Reading an antibody interface on ThiS

The target is the thiamine biosynthesis protein ThiS from Cloacibacillus sp. An23: MRNLKIVLNGEAFDCPDGTTLLGLIRLRGLAPERVAAEAGGAIVRRSDFGSFVLSPGERVELVHFVGGG

The starting binder is an antibody Fv: VH: QVQLQQSGPGLVKPSQTLSLTCGISGDSVSSSRVAWNWLRQSPSRGLEWLGRTYLLLQWLNDYAVSMKSRITINPDTSRNQFSLQLNSVTPEDTAVYYCARTTNPDPNNEIKQPIVWGRGTLVTVSS VL: QSVLTQPPSASGTPGQRVTISCSGSSSDIDPDSINWYQQVPGKPPKLLIYYNNKRPSGVSDRFSGSKSGTSASLAISGLQSEDEADYYCEALDLKRGSVVFGGGTKLTVL

The two are predicted to dock like this:
Amino acid sequence: MRNLKIVLNGEAFDCPDGTTLLGLIRLRGLAPERVAAEAGGAIVRRSDFGSFVLSPGERVELVHFVGGG
Amino acid sequence: QVQLQQSGPGLVKPSQTLSLTCGISGDSVSSSRVAWNWLRQSPSRGLEWLGRTYLLLQWLNDYAVSMKSRITINPDTSRNQFSLQLNSVTPEDTAVYYCARTTNPDPNNEIKQPIVWGRGTLVTVSS
Amino acid sequence: QSVLTQPPSASGTPGQRVTISCSGSSSDIDPDSINWYQQVPGKPPKLLIYYNNKRPSGVSDRFSGSKSGTSASLAISGLQSEDEADYYCEALDLKRGSVVFGGGTKLTVL
Repeated sequence: MRNLKIVLNGEAFDCPDGTTLLGLIRLRGLAPERVAAEAGGAIVRRSDFGSFVLSPGERVELVHFVGGG
Repeated sequence: QVQLQQSGPGLVKPSQTLSLTCGISGDSVSSSRVAWNWLRQSPSRGLEWLGRTYLLLQWLNDYAVSMKSRITINPDTSRNQFSLQLNSVTPEDTAVYYCARTTNPDPNNEIKQPIVWGRGTLVTVSS
Repeated sequence: QSVLTQPPSASGTPGQRVTISCSGSSSDIDPDSINWYQQVPGKPPKLLIYYNNKRPSGVSDRFSGSKSGTSASLAISGLQSEDEADYYCEALDLKRGSVVFGGGTKLTVL
């Protein structure tokens, strides 16, 4: 049991150790193409979601676009 | 309860700039995890998404490719509103313009309508 | 020009099941994020279906969405007179990064 504890959109969230930002987005049931993300103190390019490995205590902000935008 | 209040002139001359404003009550334009959108609808072109602005570390914009050369969407934090400017308009820009707030729903949980729309503003481009 | 094609009209009688199709013209359309909207004349659109087949709370289970290969469908079962409206599909064009809408389908309840 290796849980990674992060702060996702201002709230505590547990995910498996080694989770990438892409993996996180998919765990939340979101389409990566409709997401803008900040992690590691910077905006993460969509092409980098799969290589961005989350750290303990990582602060992640996701903006998700459903419908009209 | 979030509400959007659109304002701006309903008649614009060709080659001028179309300017619309969307006031926000019940939320802040600076709220995280939301986006502030403009769309339009006309009989000839149907429903079109124009672009959005949102705050993620810094203010960001996404614009439809067809609109990039003419469009600007800006937040106004002091007035709690956001705006649309569309340059060099032609009669083909005549449409009902909508502002819309989209939220970051949790698709694993029950969600209510994640989109709040303004009532729409008819803008006619004519001499 | 819309990259999403819908029939311009559809009709049915109360109690029937009606489907409305939405076809993408290329593989550039994100297959996992097709949305459907209902628009009553004089009002802005309302989200009925997101991510192909999910309903926001408050939307009747008479509305359902599905996809097959290159097309998506909205189905309305138990047709009622208040379902008379325009229906739009919407998707993300992955190549352009743009939201695109279908041309709309006017549903008449006979």

The site centers on the target's tail, His64 to Gly69, which lies between VH and VL. Beside it are a largely nonpolar patch around Ala36, Ile43 and Val63, and the charged pair Glu33 and Arg34. Binder residues are always marked VH or VL and numbered sequentially along each chain; unmarked residues are the target's. Every structure and outcome here is computed rather than measured. Each step starts from, and is compared with, the best design so far.

What does VH P105D do in CDR-H3? Prediction: binding is unchanged. The proline rests against His64 and Val66; aspartate keeps the Val66 contact and hydrogen-bonds to His64. Polar contact apparently substitutes for nonpolar contact without profit, and proline stays.

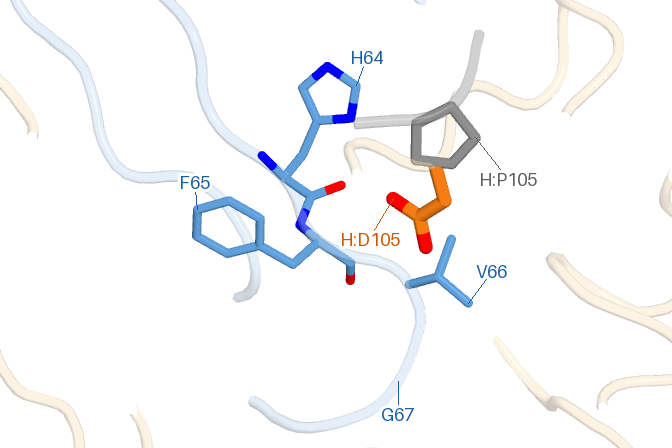
VH P105D near His64 and Val66, with the old side chain gray, the new one orange and target residues blue. The close-ups each come from a single predicted structure, whose polar contacts are dashed; the text goes by what most predictions agree on, which may be fewer bonds.

And next door, VH N104S? Prediction: binding is improved. Asparagine bonds to the Leu62 backbone and touches His64, whereas serine bonds to the His64 backbone and meets Phe65. Elsewhere, VH Asp62 gains a salt bridge to Arg46 and VH Arg33 leaves Asn9. The smaller polar side chain may fit better against the tail, and it is carried forward.

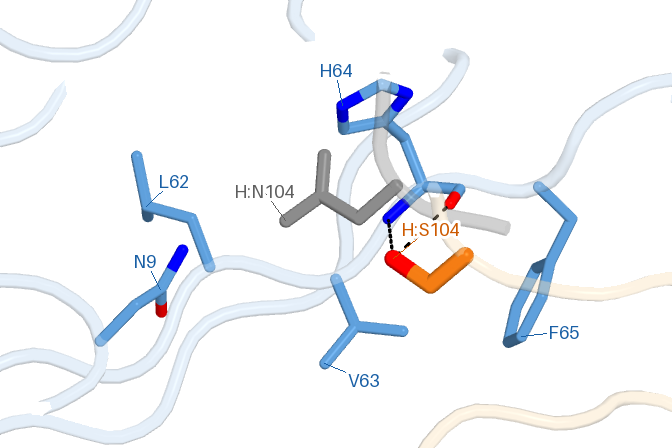
VH N104S with Leu62, His64 and Phe65.

How does VL L92V fare in CDR-L3? Prediction: binding is unchanged. Leucine lies against Arg34, and valine against both Arg34 and Glu33. Either seems adequate for covering the hydrocarbon stems of these charged residues, so leucine remains.

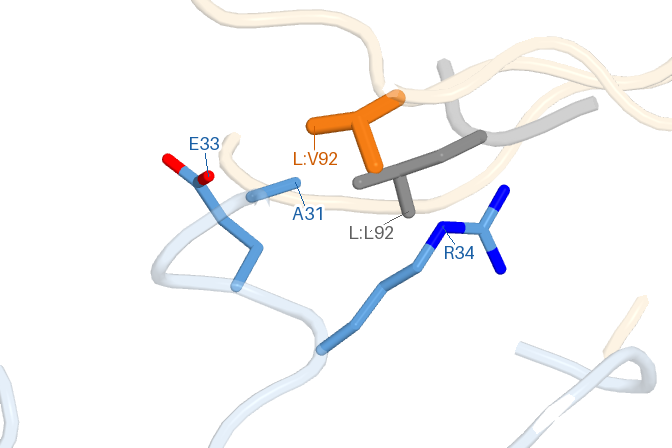
VL L92V beside Glu33 and Arg34.

What follows from VH L56P in CDR-H2? Prediction: binding is sharply reduced. Leucine fits among Ala36, Ala37, Glu38, Ile43 and Val63, while the proline variant yields no reliable model of the complex. Proline probably cannot fill that space and may also distort the loop.

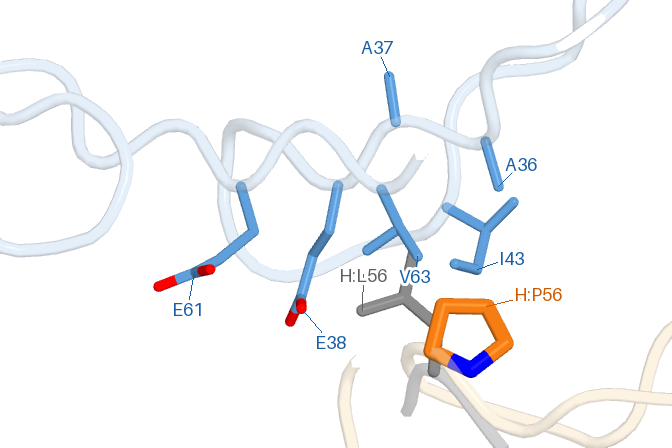
VH L56P among Ala36, Ala37, Glu38, Ile43 and Val63.

Suppose we pair VH R33Q with VL L94M? Prediction: binding is reduced. VH Arg33 forms a salt bridge with Glu61, which neutral glutamine only grazes. At VL 94, leucine and methionine both just brush Glu33. The lost charge pair is the likelier cause, though the substitutions are not separated.

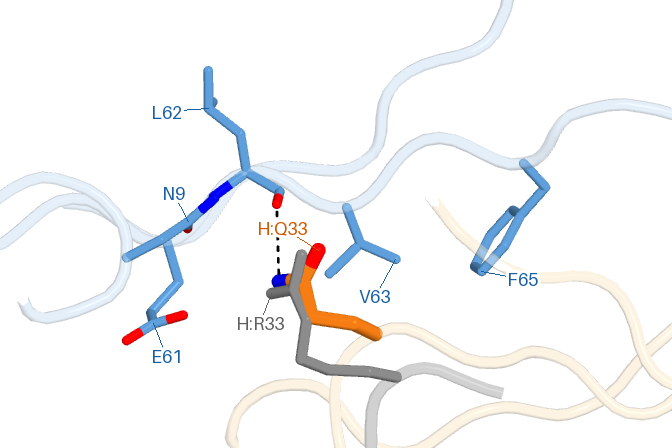
VH R33Q with Asn9, Glu61 and Leu62.

What about VH L56D? Prediction: binding is greatly reduced, and the complex cannot be placed with confidence. Aspartate would bring a negative charge into leucine's mostly nonpolar niche, next to Glu38. Together with the proline result, this suggests a need for leucine's hydrophobic bulk.

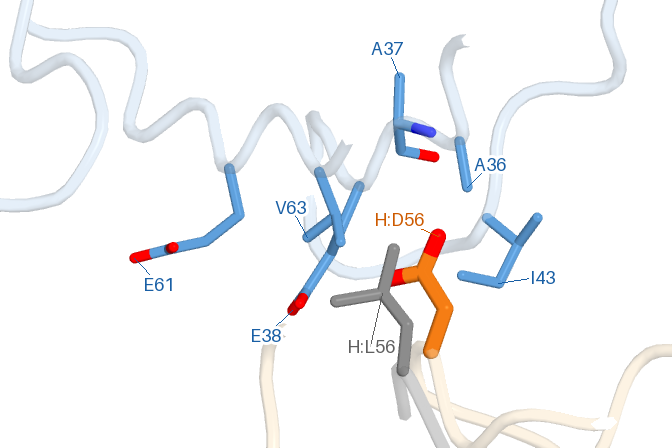
VH L56D, laid onto the earlier design's pose, with Ala36, Glu38, Ile43 and Val63.

Where does VH T102A in CDR-H3 take us? Prediction: the substitution is expected to diminish binding. Threonine lightly touches Phe65, Val66 and Gly67; alanine skims only Val66. These faint contacts explain little, but threonine may help shape the space that holds the tail.

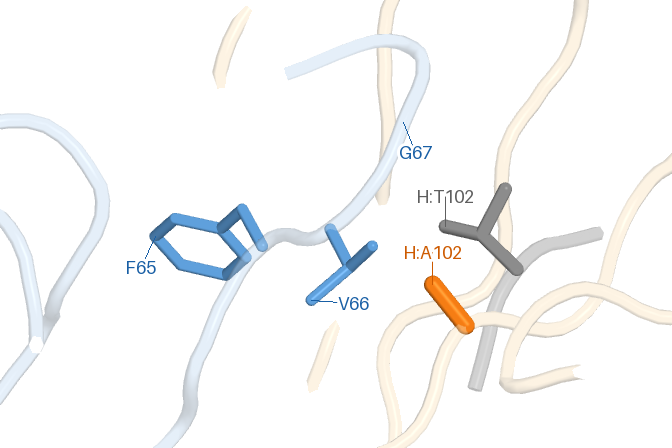
VH T102A alongside Phe65, Val66 and Gly67.

What happens with VL D32S/Y51Q? Prediction: binding is unchanged. VL Asp32 merely grazes Gly29, and serine makes no lasting contact. Glutamine at VL 51 preserves tyrosine's hydrogen bond to His64 but loses the ring's packing, which seems dispensable in this pairing. Neither is adopted.

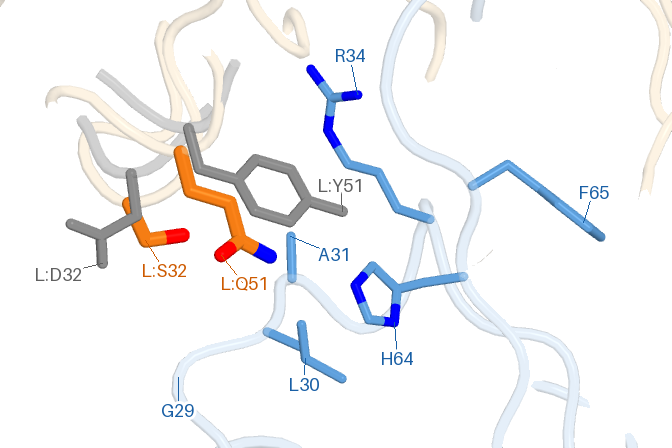
VL D32S/Y51Q with Gly29, Ala31 and His64.

Now, what of VH T103L with VL E90K? Prediction: binding is severely reduced, with no dependable bound structure. Beforehand, VH Thr103 pairs backbone to backbone with Val66, and VL Glu90 bonds to the Gly69 backbone. A positive charge near Arg34 is a plausible problem, but the leucine could contribute too.

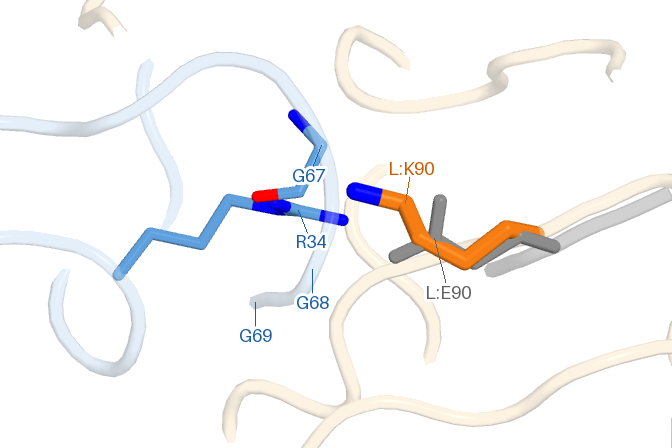
VL E90K, laid onto the earlier design's pose, with Arg34, Gly68 and Gly69.

How do VH N108D and VL K95S play out together? Prediction: binding is unchanged. Neither original residue holds a steady contact, nor does the serine. The aspartate comes near Glu11, a like charge, at no evident net cost. The pair is set aside.

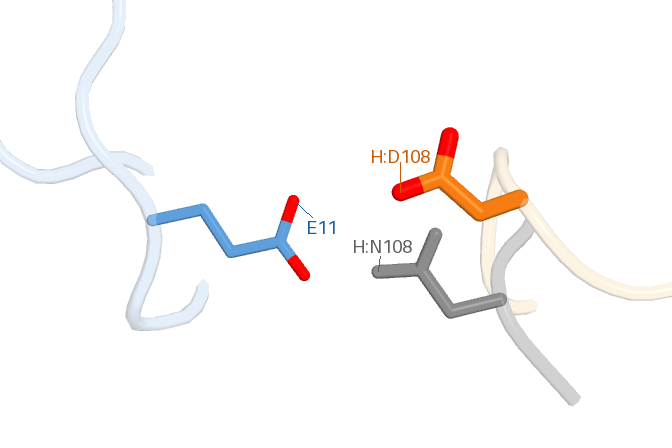
VH N108D near Glu11.

What is the effect of VH R52Q/L57G in CDR-H2? Prediction: binding is reduced. Glutamine retains arginine's hydrogen bond to the Gly69 backbone but no longer covers Phe65. Glycine gives up leucine's contacts with Ala42 and Ile43 and hardly reaches Glu38. Both remove packing, so either could be responsible.

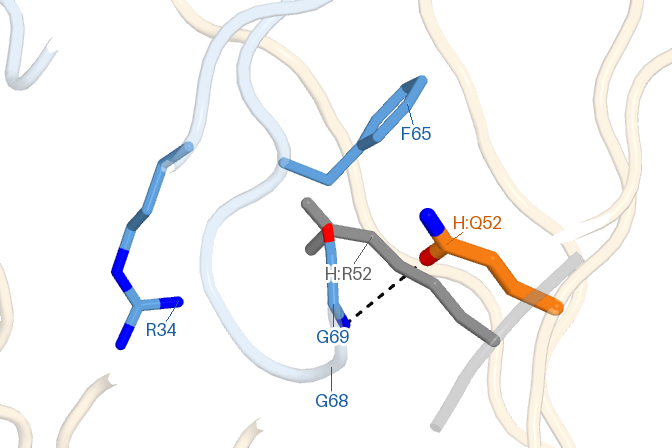
VH R52Q with Phe65, Gly68 and Gly69.

And VH Y54N, in the same loop? Prediction: this is expected to diminish binding. Tyrosine spans Ala36 and Phe65, while asparagine reaches only Phe65. A broad aromatic ring presumably suits this nonpolar surface better than a short amide does.

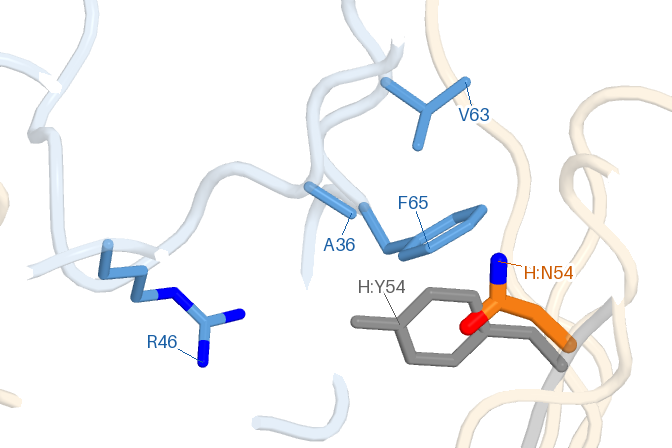
VH Y54N with Ala36, Val63 and Phe65.

What comes of VH P107F with VL V99E? Prediction: the pair is expected to boost binding. Proline scarcely meets Arg28; phenylalanine settles against Leu8, Glu11 and Phe13, and its backbone bonds to Arg28. At VL 99, valine's contact with Gly69 gives way to a glutamate salt bridge with Arg34. New hydrophobic burial and charge pairing could each help, and both substitutions are carried forward.

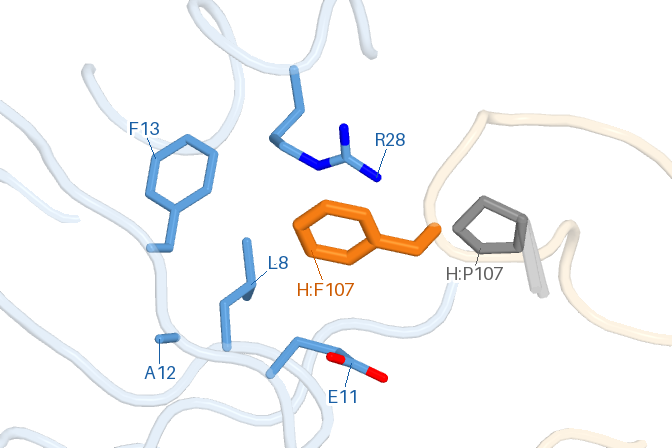
VH P107F with Leu8, Glu11, Phe13 and Arg28.

What if we combine VH T103Y and VL L92W? Prediction: binding is unchanged. In the current model VH Thr103 only brushes His64 and Phe65, and tyrosine makes a backbone pairing with Val66, which needs no particular side chain. Tryptophan covers Glu33 and Arg34 as leucine does. The extra bulk appears tolerated but unrewarded, and is not kept.

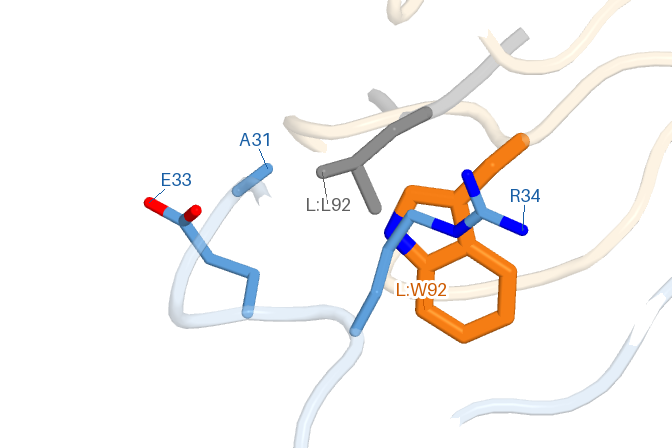
VL L92W with Ala31, Glu33 and Arg34.

How does VL L94K do by itself? Prediction: binding is drastically reduced, and no trustworthy complex emerges. Leucine has only a glancing contact with Glu33, which lysine might have been expected to attract. Repulsion from Arg34 or an altered loop is possible, but the contacts do not explain the result.

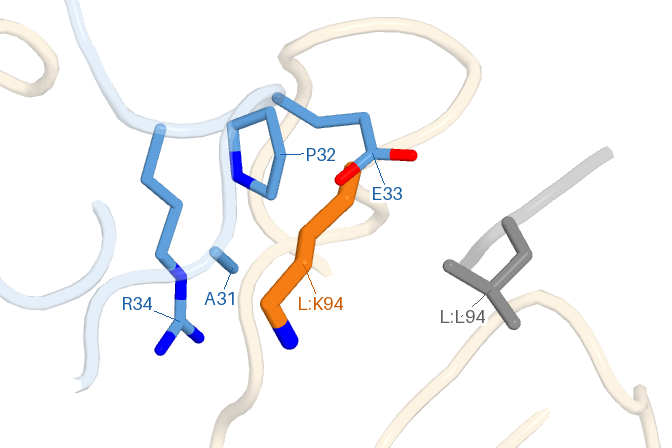
VL L94K, laid onto the earlier design's pose, with Ala31, Glu33 and Arg34.

What does VH N109G bring alongside VL K95S? Prediction: binding is improved. Asparagine's hydrogen bond to the Arg28 backbone disappears, and neither new residue contacts the target steadily, so contacts offer no explanation. Glycine may let CDR-H3 relax, and VL K95S brought no gain in its earlier pairing, but neither is tested alone. Both are carried forward.

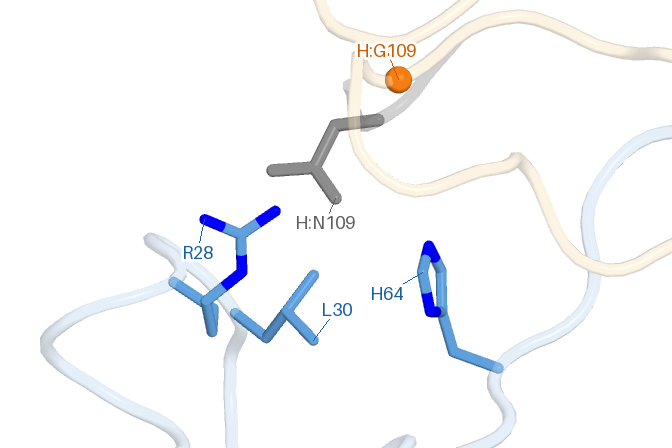
VH N109G near Arg28 and Leu30.

Where does VL E90V/L92G leave us? Prediction: binding is reduced. Valine loses glutamate's hydrogen bond to the Gly69 backbone, and glycine retains only a trace of leucine's already light contact, at Arg34. VH Trp117 also loses its bond to Gly67, though VL Tyr37 gains one. A looser hold on the tail is plausible, but the blame cannot be divided.

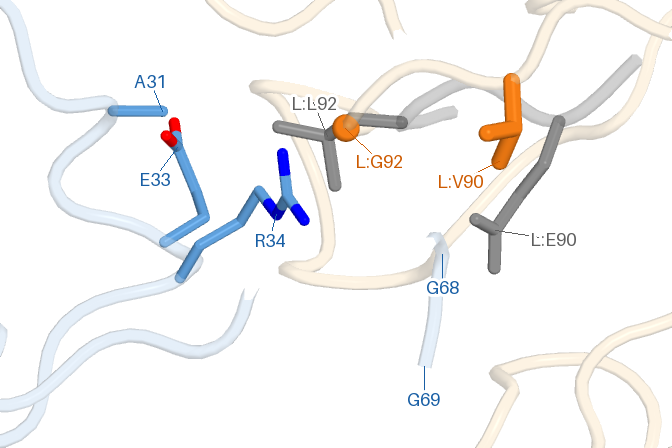
VL E90V/L92G with Glu33, Arg34, Gly68 and Gly69.

The best design overall carries VH N104S/P107F/N109G and VL K95S/V99E. Its interface is confidently modelled, and its predicted binding is greatly improved over the start.

Its sequence is: VH: QVQLQQSGPGLVKPSQTLSLTCGISGDSVSSSRVAWNWLRQSPSRGLEWLGRTYLLLQWLNDYAVSMKSRITINPDTSRNQFSLQLNSVTPEDTAVYYCARTTSPDFNGEIKQPIVWGRGTLVTVSS VL: QSVLTQPPSASGTPGQRVTISCSGSSSDIDPDSINWYQQVPGKPPKLLIYYNNKRPSGVSDRFSGSKSGTSASLAISGLQSEDEADYYCEALDLSRGSEVFGGGTKLTVL

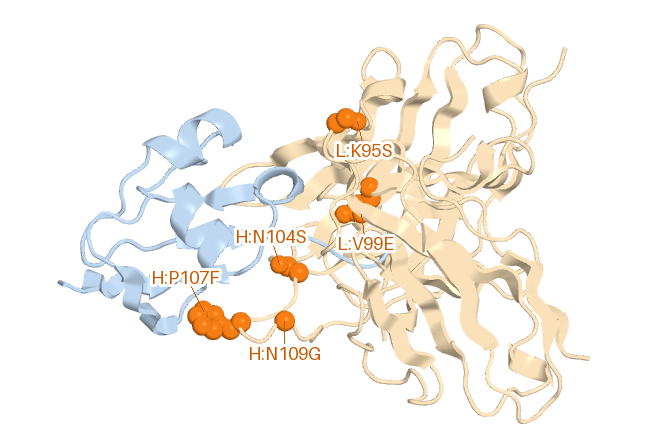
The final complex, with the target pale blue, the binder pale orange and side chains that differ from the start as orange spheres.

So what does this target want? The predictions favor hydrophobic bulk over Ala36, Ile43, Val63 and Phe65, supplied by VH Leu56 and VH Tyr54 with support from VH Arg52 and VH Leu57. Along the tail they favor a small hydrogen-bonding serine at VH 104 and threonine over alanine at VH 102. The terminal glycines offer backbone groups, met by VH Arg52, VH Trp117, VL Tyr37 and VL Glu90.

Around that core, with evidence only from paired substitutions, the predictions favor an aromatic at VH 107 facing Leu8 and Phe13, glutamate at VL 99 for Arg34, arginine at VH 33 for Glu61, and VH Gly109 with VL Ser95. VH 105 and VL 92 accept some variety. The models argue against proline or aspartate at VH 56, trimming the CDR-H2 side chains, lysine at VL 94 and, less certainly, replacing VL Glu90.